Interviewer: The target is a Catovirus protein containing a translation initiation factor IF2/IF5 superfamily domain.

Target sequence: MINIRGTILNNDNDPFYRYKMHKPILVNCKNFIAFENIDTVLKDLNREKKLFISFLKINMGINIISKNDLILFPKNIINDELMNSIYKFIEQHVLCPNCKLPETILKNNNIVCNCCCYSGKANIIAIK

Starting minibinder: SPEELIRLLEEMAEKMKEEAEELIRRIRAAKTKEEKLRVFEEAKEKYREQVSRLIKEYLPEIRKLPQEEQIFLFKMLRYIESLHLREMYEVAQQ

A model of the two together, with the target as the first chain:
């Protein structure tokens, strides 16, 4: 488990911080790199897989194959690039526009914060 | 204003401390380490709910602050929450 960005202090040394996510697990396969625990990570972020995949395709400019429950990346992807893209996704689509905490959901094209009760139009991602 | 931010932070932090002290007493009252850890897990969930309710109770006053002060306040409250949860865990380890 790692801390979701947006804390004031060192996140990774505080096991009792409220906003945690599972560390993304990438597995080397013969022809692809698989994001093994993507469903767990997205559950931590309260976001749908389709939205996240669309964001990654645009942000990383790569072909991502979504088949059944697996998300497959080209073999040349670097873990740091994926992590940076995940952090951008959090900043742009998960953090509350008002309080900057990640306690949000998407509801009827709105981002709704359960901490400060902000509600407003969510950022648009073109779903491919 | 900085004065109102500090007032809200101190007032809310004191209430958070009072709630944590009650849960700590429950953890101490447990007889075995296994019981203390079980009571801690229940207290952790309850405390997080209590802090969320406290924040919602104060929202009308918090919303009067400039946005950057609100951001700081919310982040400080979540940090203070984690400090009290750490203290509860340390008591459960005794």
């Amino acid at each position: 488990m790692i801390n979701i960005r947006g804390t004031i202090l060192n996140n990774d040394n505080d096991p009792f911080y409220r906003y945690k996510m599972h560390k993304p697990i990438l597995v080397n396969c013969k022809n692809f790199i698989a994001f093994e625990n993507i469903d767990t990570v997205l559950k931590d972020l309260n976001r749908e897989k389709k939205l996240f995949i669309s964001f990654l395709k645009i942000n990383m400019g790569i072909n991502i194959i979504s088949k059944n429950d697996l998300i497959l990346f080209p073999k040349n992807i670097i873990n740091d690039e994926l992590m940076n893209s995940i952090y951008k996704f959090i900043e742009q689509h998960v953090l509350c526009p008002n309080c900057k905490l990640p306690e949000t959901i998407l509801k009827n094209n709105n981002i709704v914060c359960n901490c400060c009760c902000y509600s407003g139009k969510a950022n648009i991602i073109a779903i491919k | 204003s900085p004065e109102e931010l500090i007032r809200l932070l101190e007032e809310m932090a004191e209430k958070m401390k009072e709630e944590a002290e009650e849960l700590i007493r429950r953890i101490r009252a447990a007889k075995t380490k296994e019981e203390k850890l079980r009571v801690f897990e229940e207290a952790k969930e309850k405390y997080r709910e209590q802090v969320s309710r406290l924040i919602k109770e104060y929202l009308p006053e918090i919303r009067k602050l400039p946005q950057e002060e609100q951001i700081f306040l919310f982040k400080m409250l979540r940090y203070i929450e984690s400090l009290h949860l750490r203290e509860m865990y340390e008591v459960a380890q005794q």

Designer: Every structure and outcome here is a computed prediction, and none rests on a binding measurement.

Interviewer: The first mutant combines S52A and R63G in the binder. What do the original residues touch?

Designer: Ser52 hydrogen-bonds to the target's Arg18, and Arg63 to the backbone of its Cys116. The mutant is far less likely to bind, by the model, and has no reliable placement on the target. Neither replacement can make a side-chain hydrogen bond, and glycine may also loosen the second helix. The starting design remains our template, the best so far.

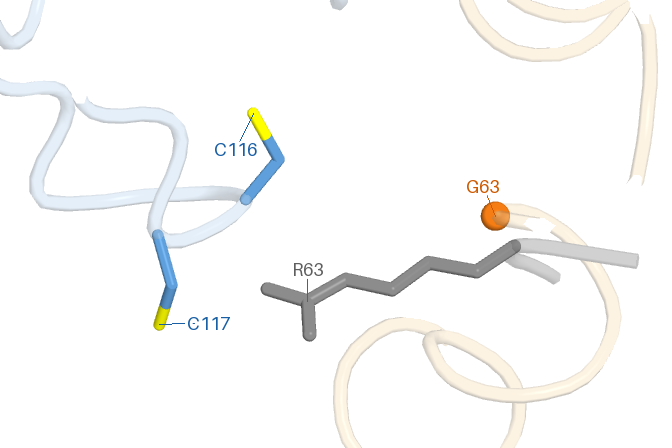
R63G near target Cys116 and Cys117, with the old side chain in gray, the new in orange and target residues in blue. Only one of the repeated predictions is pictured each time, with dashes for its possible hydrogen bonds; the text follows the consensus of the predictions, so the two can differ.

Interviewer: What about Q67N with R86T?

Designer: Gln67 hydrogen-bonds to the backbone of target Pro97 and Asn98. Arg86 forms a salt bridge with target Asp14 and lies against its Phe16. This pair is predicted to bind much more weakly, with no dependable structure for the complex. Asparagine keeps the amide but may fall short of that backbone, while threonine gives up both reach and charge.

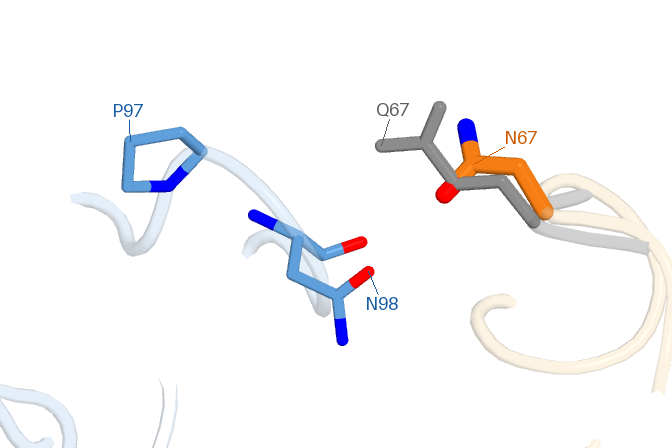
Q67N overlaid on the template's pose, beside target Pro97 and Asn98.

Interviewer: And A29E with L85V?

Designer: Ala29, in the first helix, has no lasting target contact, whereas Leu85 rests on target Phe16. By the score, the mutant is far inferior, and its position is uncertain. Valine is shorter and less suited to a helix, so it may cover the aromatic ring poorly. The glutamate could also disturb the binder's own fold.

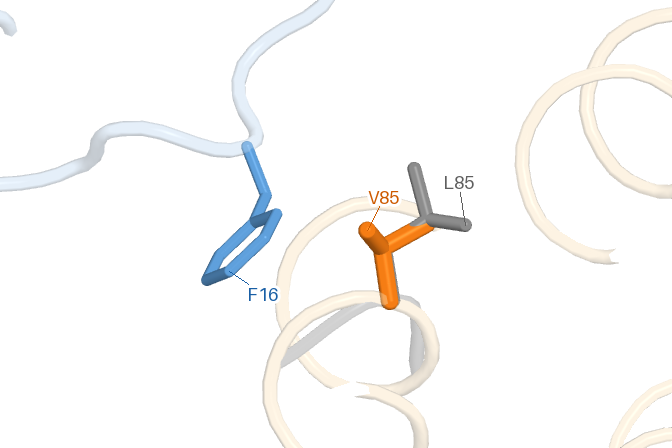
L85V overlaid on the template's pose, beside target Phe16.

Interviewer: Next come F40I, R63F, Q67M and Y89H together.

Designer: Phe40 and Tyr89 both touch target Phe16, while Arg63 and Gln67 make the backbone hydrogen bonds I described. The model makes binding far less likely and cannot settle on an arrangement. Smaller groups around that phenylalanine and greasy groups facing the target's backbone are both plausible costs, but they cannot be separated here.

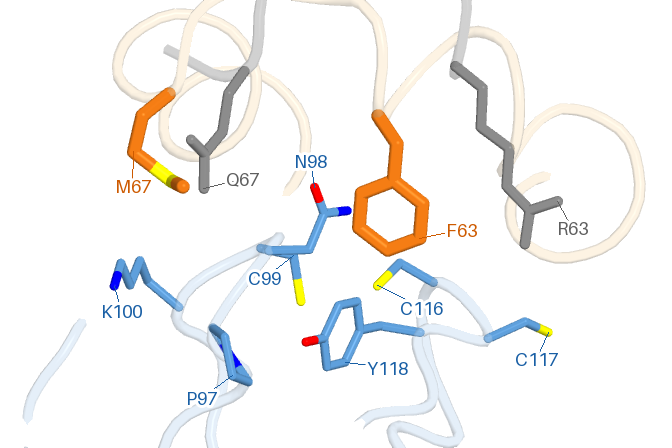
Q67M and R63F overlaid on the template's pose, near target Pro97, Asn98 and Cys116.

Interviewer: How does R63K with R86H fare?

Designer: These replace the arginines that reach the target's Cys116 backbone and its Asp14 and Phe16. Predicted binding is much weaker, and the complex is too uncertain to read contacts from. Lysine preserves the charge at 63, but histidine is short and mostly neutral, so losing the salt bridge at 86 is a reasonable suspicion.

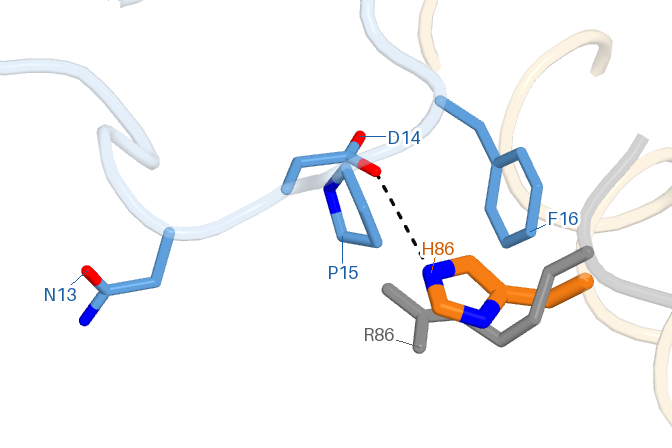
R86H beside target Asp14, Pro15 and Phe16.

Interviewer: What happens with K75Y and Y79W?

Designer: Lys75 leans on target Ile8, and Tyr79 makes no consistent contact. The result is greatly inferior by the score, without a trustworthy binding geometry. Both mutations add bulk to the third helix, which might crowd its approach to the target, although the contacts do not establish that.

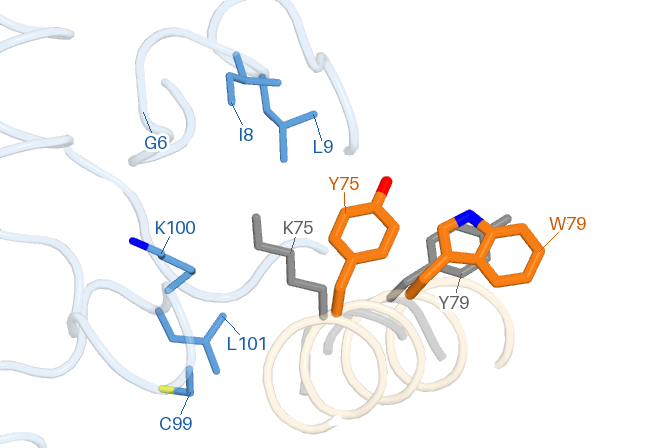
K75Y and Y79W near target Ile8, Leu9 and Lys100.

Interviewer: Consider I55V, L59A, E81D and L85I.

Designer: Ile55 touches target Cys115, and Leu59 its Cys116 and Cys117. Glu81 forms a salt bridge with target Arg18, and Leu85 meets its Phe16. This mutant is far less likely to bind, by the model, which finds no clear way to seat it. Three side chains shorten and one changes its branching, so the fit may slacken in several places at once.

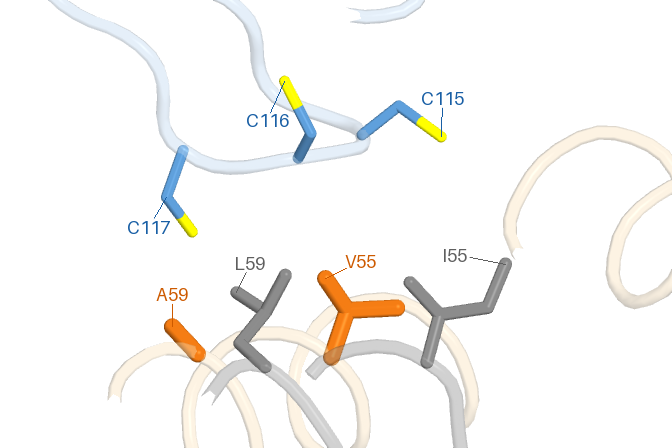
L59A and I55V beside target Cys115, Cys116 and Cys117.

Interviewer: What about E10K with R63Q?

Designer: Glu10 has no regular partner on the target, and Arg63 bonds to the backbone of target Cys116. The mutant is predicted to bind more tightly and becomes the template. Lys10 also stays out of the interface, Gln63 only grazes that cysteine, and the binder's Phe74 gains contact with target Leu101. So the hydrogen bond from 63 appears dispensable, and its loss alone is a poor explanation for the earlier setbacks. The binder may sit slightly differently, but neither mutation can claim the gain alone.

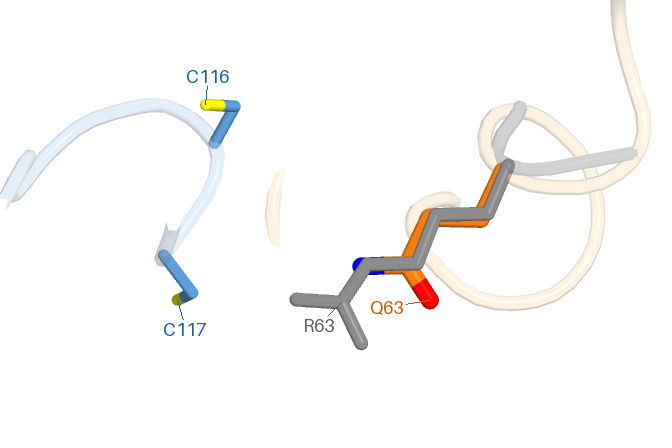
R63Q beside target Cys116 and Cys117.

Interviewer: On that template, what do K31R and S82N do?

Designer: Lys31 sits in a loop with no sustained target contact. Ser82 hydrogen-bonds to target Asp14 and nestles against its Phe16. The score rates the mutant far inferior, and its docking is unresolved. Since the loop mutation is conservative, I suspect that asparagine is too large for the space at 82.

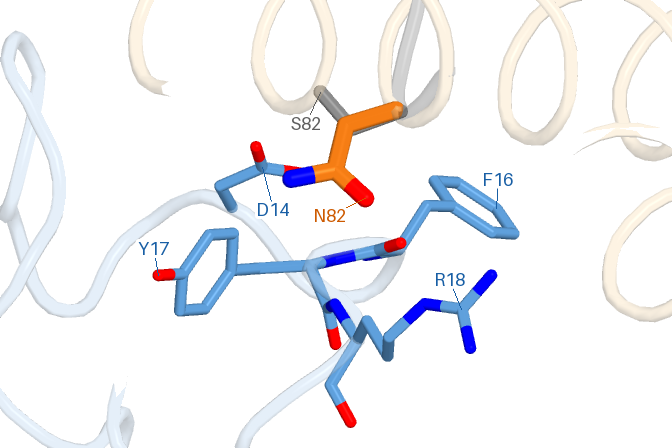
S82N overlaid on the template's pose, near target Asp14, Phe16 and Arg18.

Interviewer: And R7A with S52D?

Designer: Arg7 lacks a steady contact, and Ser52 hydrogen-bonds to target Arg18. By the model, this mutant is more likely to bind, so both mutations join the template. Ala7 remains uninvolved, while Asp52 forms a salt bridge with that arginine. Pairing opposite charges is the likeliest benefit, though the mutation is not isolated. It seems to outweigh two new like-charge approaches: Asp52 to target Glu103, and the binder's Arg48 to target Arg18.

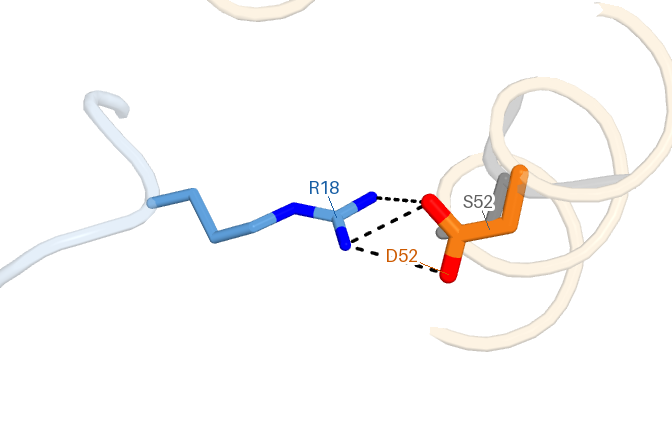
S52D beside target Arg18.

Interviewer: Now take E11K, E45A, I55E and F74Y.

Designer: Neither Glu11 nor Glu45 holds a target contact. Ile55 touches target Cys115, and Phe74 lies across its Cys99, Leu101, Cys115 and Cys116. The combination is superior by the score, and all four mutations carry forward.

Tyr74 keeps the same partners, while Lys11, Ala45 and Glu55 have no steady ones. The binder's Lys56 trades contact with target Cys117 for a hydrogen bond to the Cys115 backbone. Its Arg78 gains target Leu101 but loses a salt bridge to Glu103, and its Arg48 loses a backbone hydrogen bond to target Arg18. With such mixed changes, the contacts offer no single cause, though a hydrophobic residue at 55 appears unnecessary.

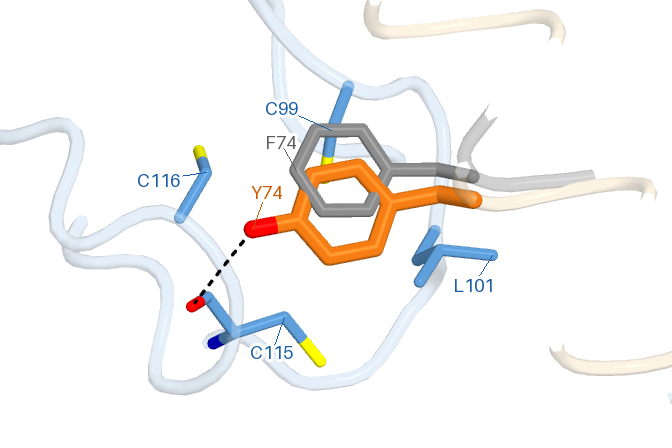
F74Y beside target Cys99, Leu101, Cys115 and Cys116.

Interviewer: What follows from Q67L and R86I?

Designer: Gln67 bonds to the backbone of target Pro97 and Asn98 and also rests against the latter. Arg86 pairs with target Asp14 and touches its Phe16. The mutant is predicted to bind far more weakly, so the template stays. The binder adopts a different pose, with Leu67 against target Phe32 and Leu70, and Ile86 without a stable partner. Those polar side chains probably help fix the binder's position, something hydrocarbon replacements cannot do in the same way.

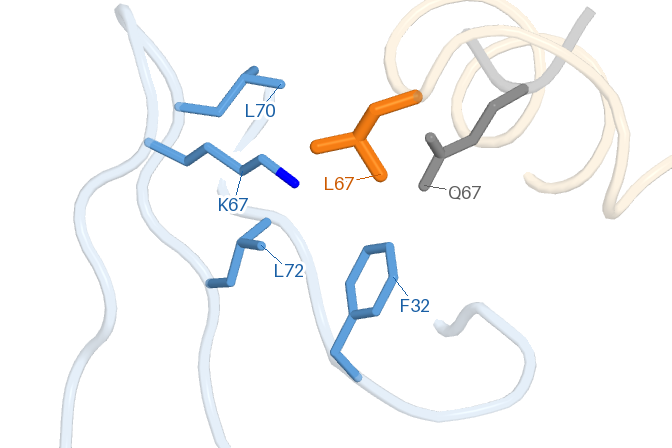
Q67L with the two binders superimposed, near target Phe32, Leu70 and Leu72.

Interviewer: How about K56F, L59Y, L85A and Y89F?

Designer: Lys56 hydrogen-bonds to the backbone of target Asn114 and Cys115, and Leu59 covers its Cys116 and Cys117. Leu85 and Tyr89 flank target Phe16. Binding becomes much less likely, by the model, and no convincing complex emerges. Two new rings may crowd the target's cysteine-rich loops, while alanine removes most of the hydrophobic surface at 85.

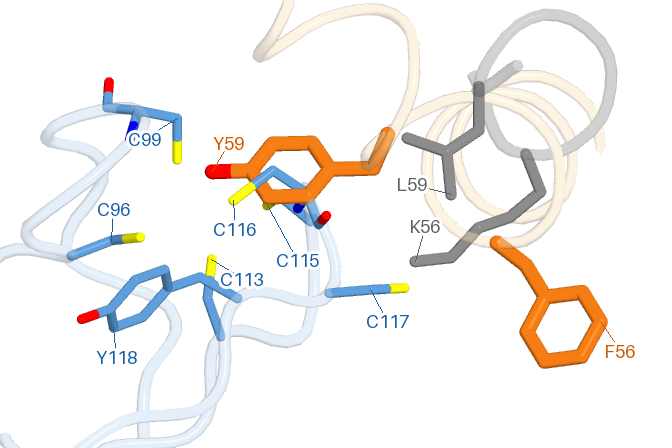
L59Y and K56F overlaid on the template's pose, near target Cys115, Cys116 and Cys117.

Interviewer: And D52A with I71D?

Designer: Asp52 has its salt bridge to target Arg18, and Ile71 sits against target Cys99 and Lys100. This one is far inferior by the score, with its orientation left in doubt. Alanine removes the charge pair. Aspartate at 71 might seem a match for the lysine, but it replaces hydrophobic contact with a charge that could be costly to bury.

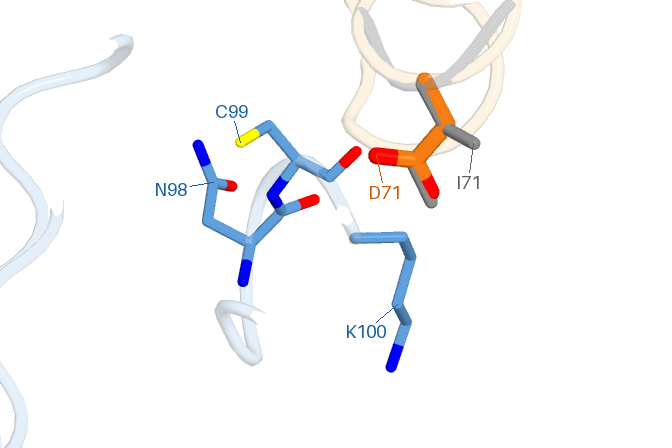
I71D overlaid on the template's pose, beside target Asn98, Cys99 and Lys100.

Interviewer: What does V51Q with S82Y give?

Designer: Val51 just brushes target Arg18, and Ser82 contacts its Asp14 and Phe16. The prediction is much weaker binding, with no well-defined fit. Tyrosine has a hydroxyl, as serine does, but carries it on a large ring. As with asparagine, crowding at 82 is plausible, though Gln51 may contribute.

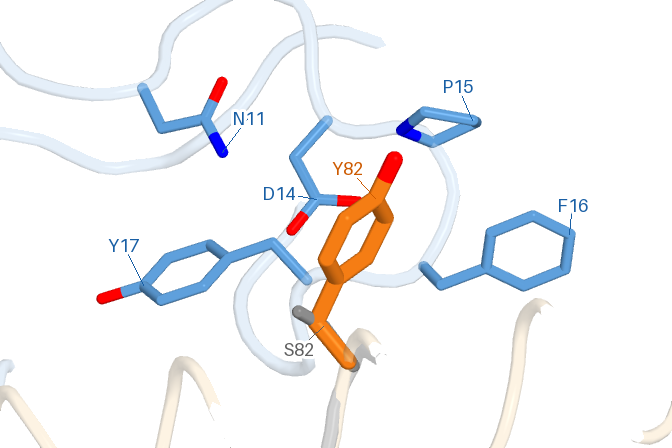
S82Y overlaid on the template's pose, near target Asp14, Pro15 and Phe16.

Interviewer: Suppose K56L is paired with L85I.

Designer: Lys56 bonds to the backbone of target Asn114 and Cys115, and Leu85 lies on its Phe16. The mutant is about as likely to bind as the template, by the model, and is not adopted. Leu56 loses those hydrogen bonds and only skims target Cys117, while Ile85 keeps the phenylalanine contact. The lysine's bonds therefore seem optional, and an equally sized hydrophobic residue can serve at 85. That suggests L85I was not the main problem when it accompanied I55V, L59A and E81D.

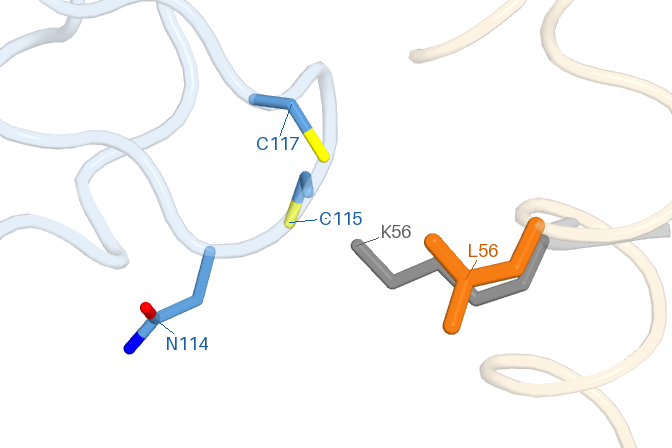
K56L beside target Asn114, Cys115 and Cys117.

Interviewer: What about Q67Y, Y74M, E81K and R86Y?

Designer: Gln67 bonds to the target's backbone, Tyr74 covers its cysteines and Leu101, and Glu81 and Arg86 pair with its Arg18 and Asp14, respectively. The score puts this mutant far below the template, and the model cannot place it securely. Lys81 would face a like charge, Tyr86 cannot form a salt bridge, and Met74 lacks a ring. Any of these, or the bulk of Tyr67, could matter.

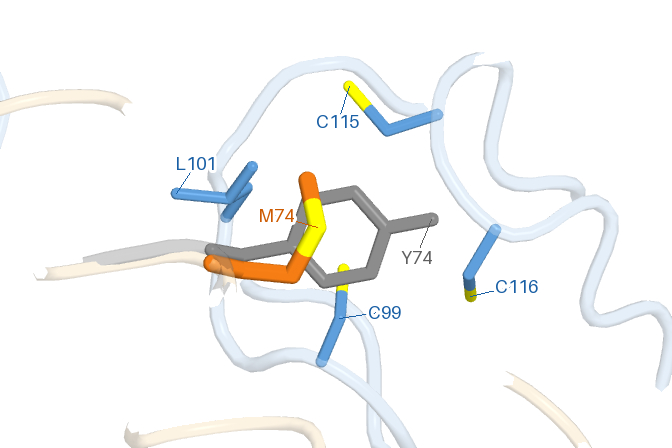
Y74M overlaid on the template's pose, beside target Cys99, Leu101, Cys115 and Cys116.

Interviewer: How do Y74D and R78E fare?

Designer: Tyr74 covers that same patch. Arg78 lies along target Arg18, Tyr19 and Leu101 and hydrogen-bonds to the tyrosine, despite sharing the arginine's charge. Binding is predicted to be far weaker, and the geometry is unreliable. Glutamate could relieve that repulsion, but it probably sacrifices packing and would sit near target Glu103. Aspartate, meanwhile, puts a charge on a largely nonpolar patch.

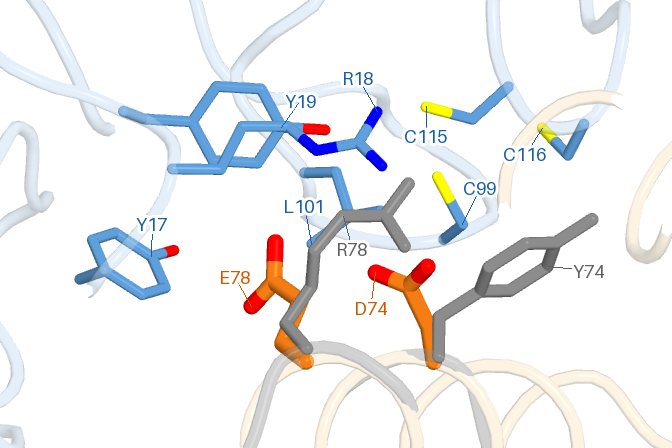
R78E and Y74D overlaid on the template's pose, near target Arg18, Tyr19, Leu101 and Cys115.

Interviewer: And Y74L with S82R?

Designer: Tyr74 spans target Cys99, Leu101, Cys115 and Cys116, while Ser82 fits beside its Asp14 and Phe16. The mutant is much less likely to bind, by the model, with no credible bound arrangement. Leucine is hydrophobic but may not cover what a flat ring does. Arginine could in principle pair with the aspartate, yet is probably too big for this spot.

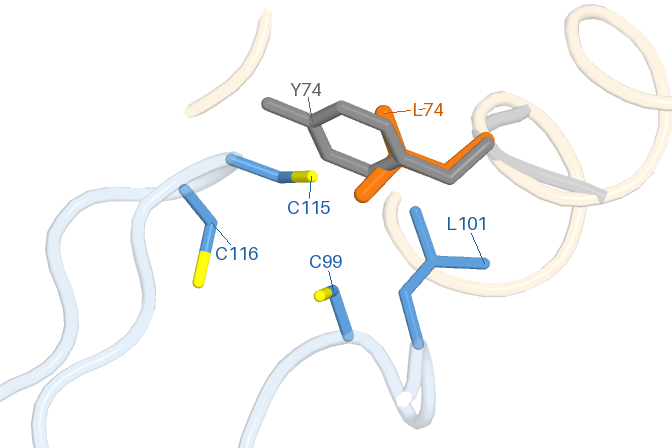
Y74L overlaid on the template's pose, beside target Cys99, Leu101, Cys115 and Cys116.

Interviewer: Which design comes out best overall?

Designer: The template carrying R7A, E10K, E11K, E45A, S52D, I55E, R63Q and F74Y. It is far superior to the start by the score, and its interface is predicted with confidence.

Its sequence is: SPEELIALLKKMAEKMKEEAEELIRRIRAAKTKEEKLRVFEEAKAKYREQVDRLEKEYLPEIQKLPQEEQIFLYKMLRYIESLHLREMYEVAQQ

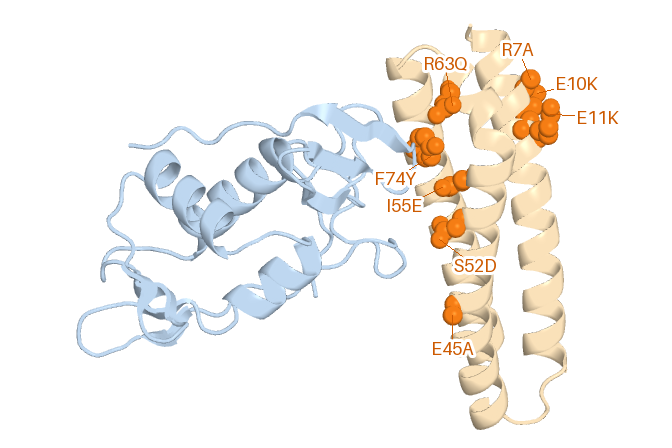
The whole final complex, with the target pale blue, the binder pale orange and side chains that differ from the start as orange spheres.

Interviewer: What does this target want from a binder?

Designer: The predictions favor a close fit to two regions, with the caution that every mutant changes several positions. Around target Phe16, they favor leucine or isoleucine at 85, with Tyr89 alongside and a small serine at 82. Arg86 pairs with target Asp14, acids at 52 and 81 meet target Arg18, and Arg78 lies against target Tyr19.

At the target's cysteine-rich loops, they favor an aromatic ring at 74, supported by hydrophobic Leu59 and Ile71. Gln67 reaches the backbone of target Pro97 and Asn98, and Gln70 also hydrogen-bonds to that asparagine. The binder's original contacts at 55 and 63, and the hydrogen bonds from 56, appear negotiable.

The predictions argue against enlarging 82, shrinking 59 or 85, putting acids at 71 or 74, reversing the charges at 78 or 81, and giving up the long polar side chains at 67 and 86.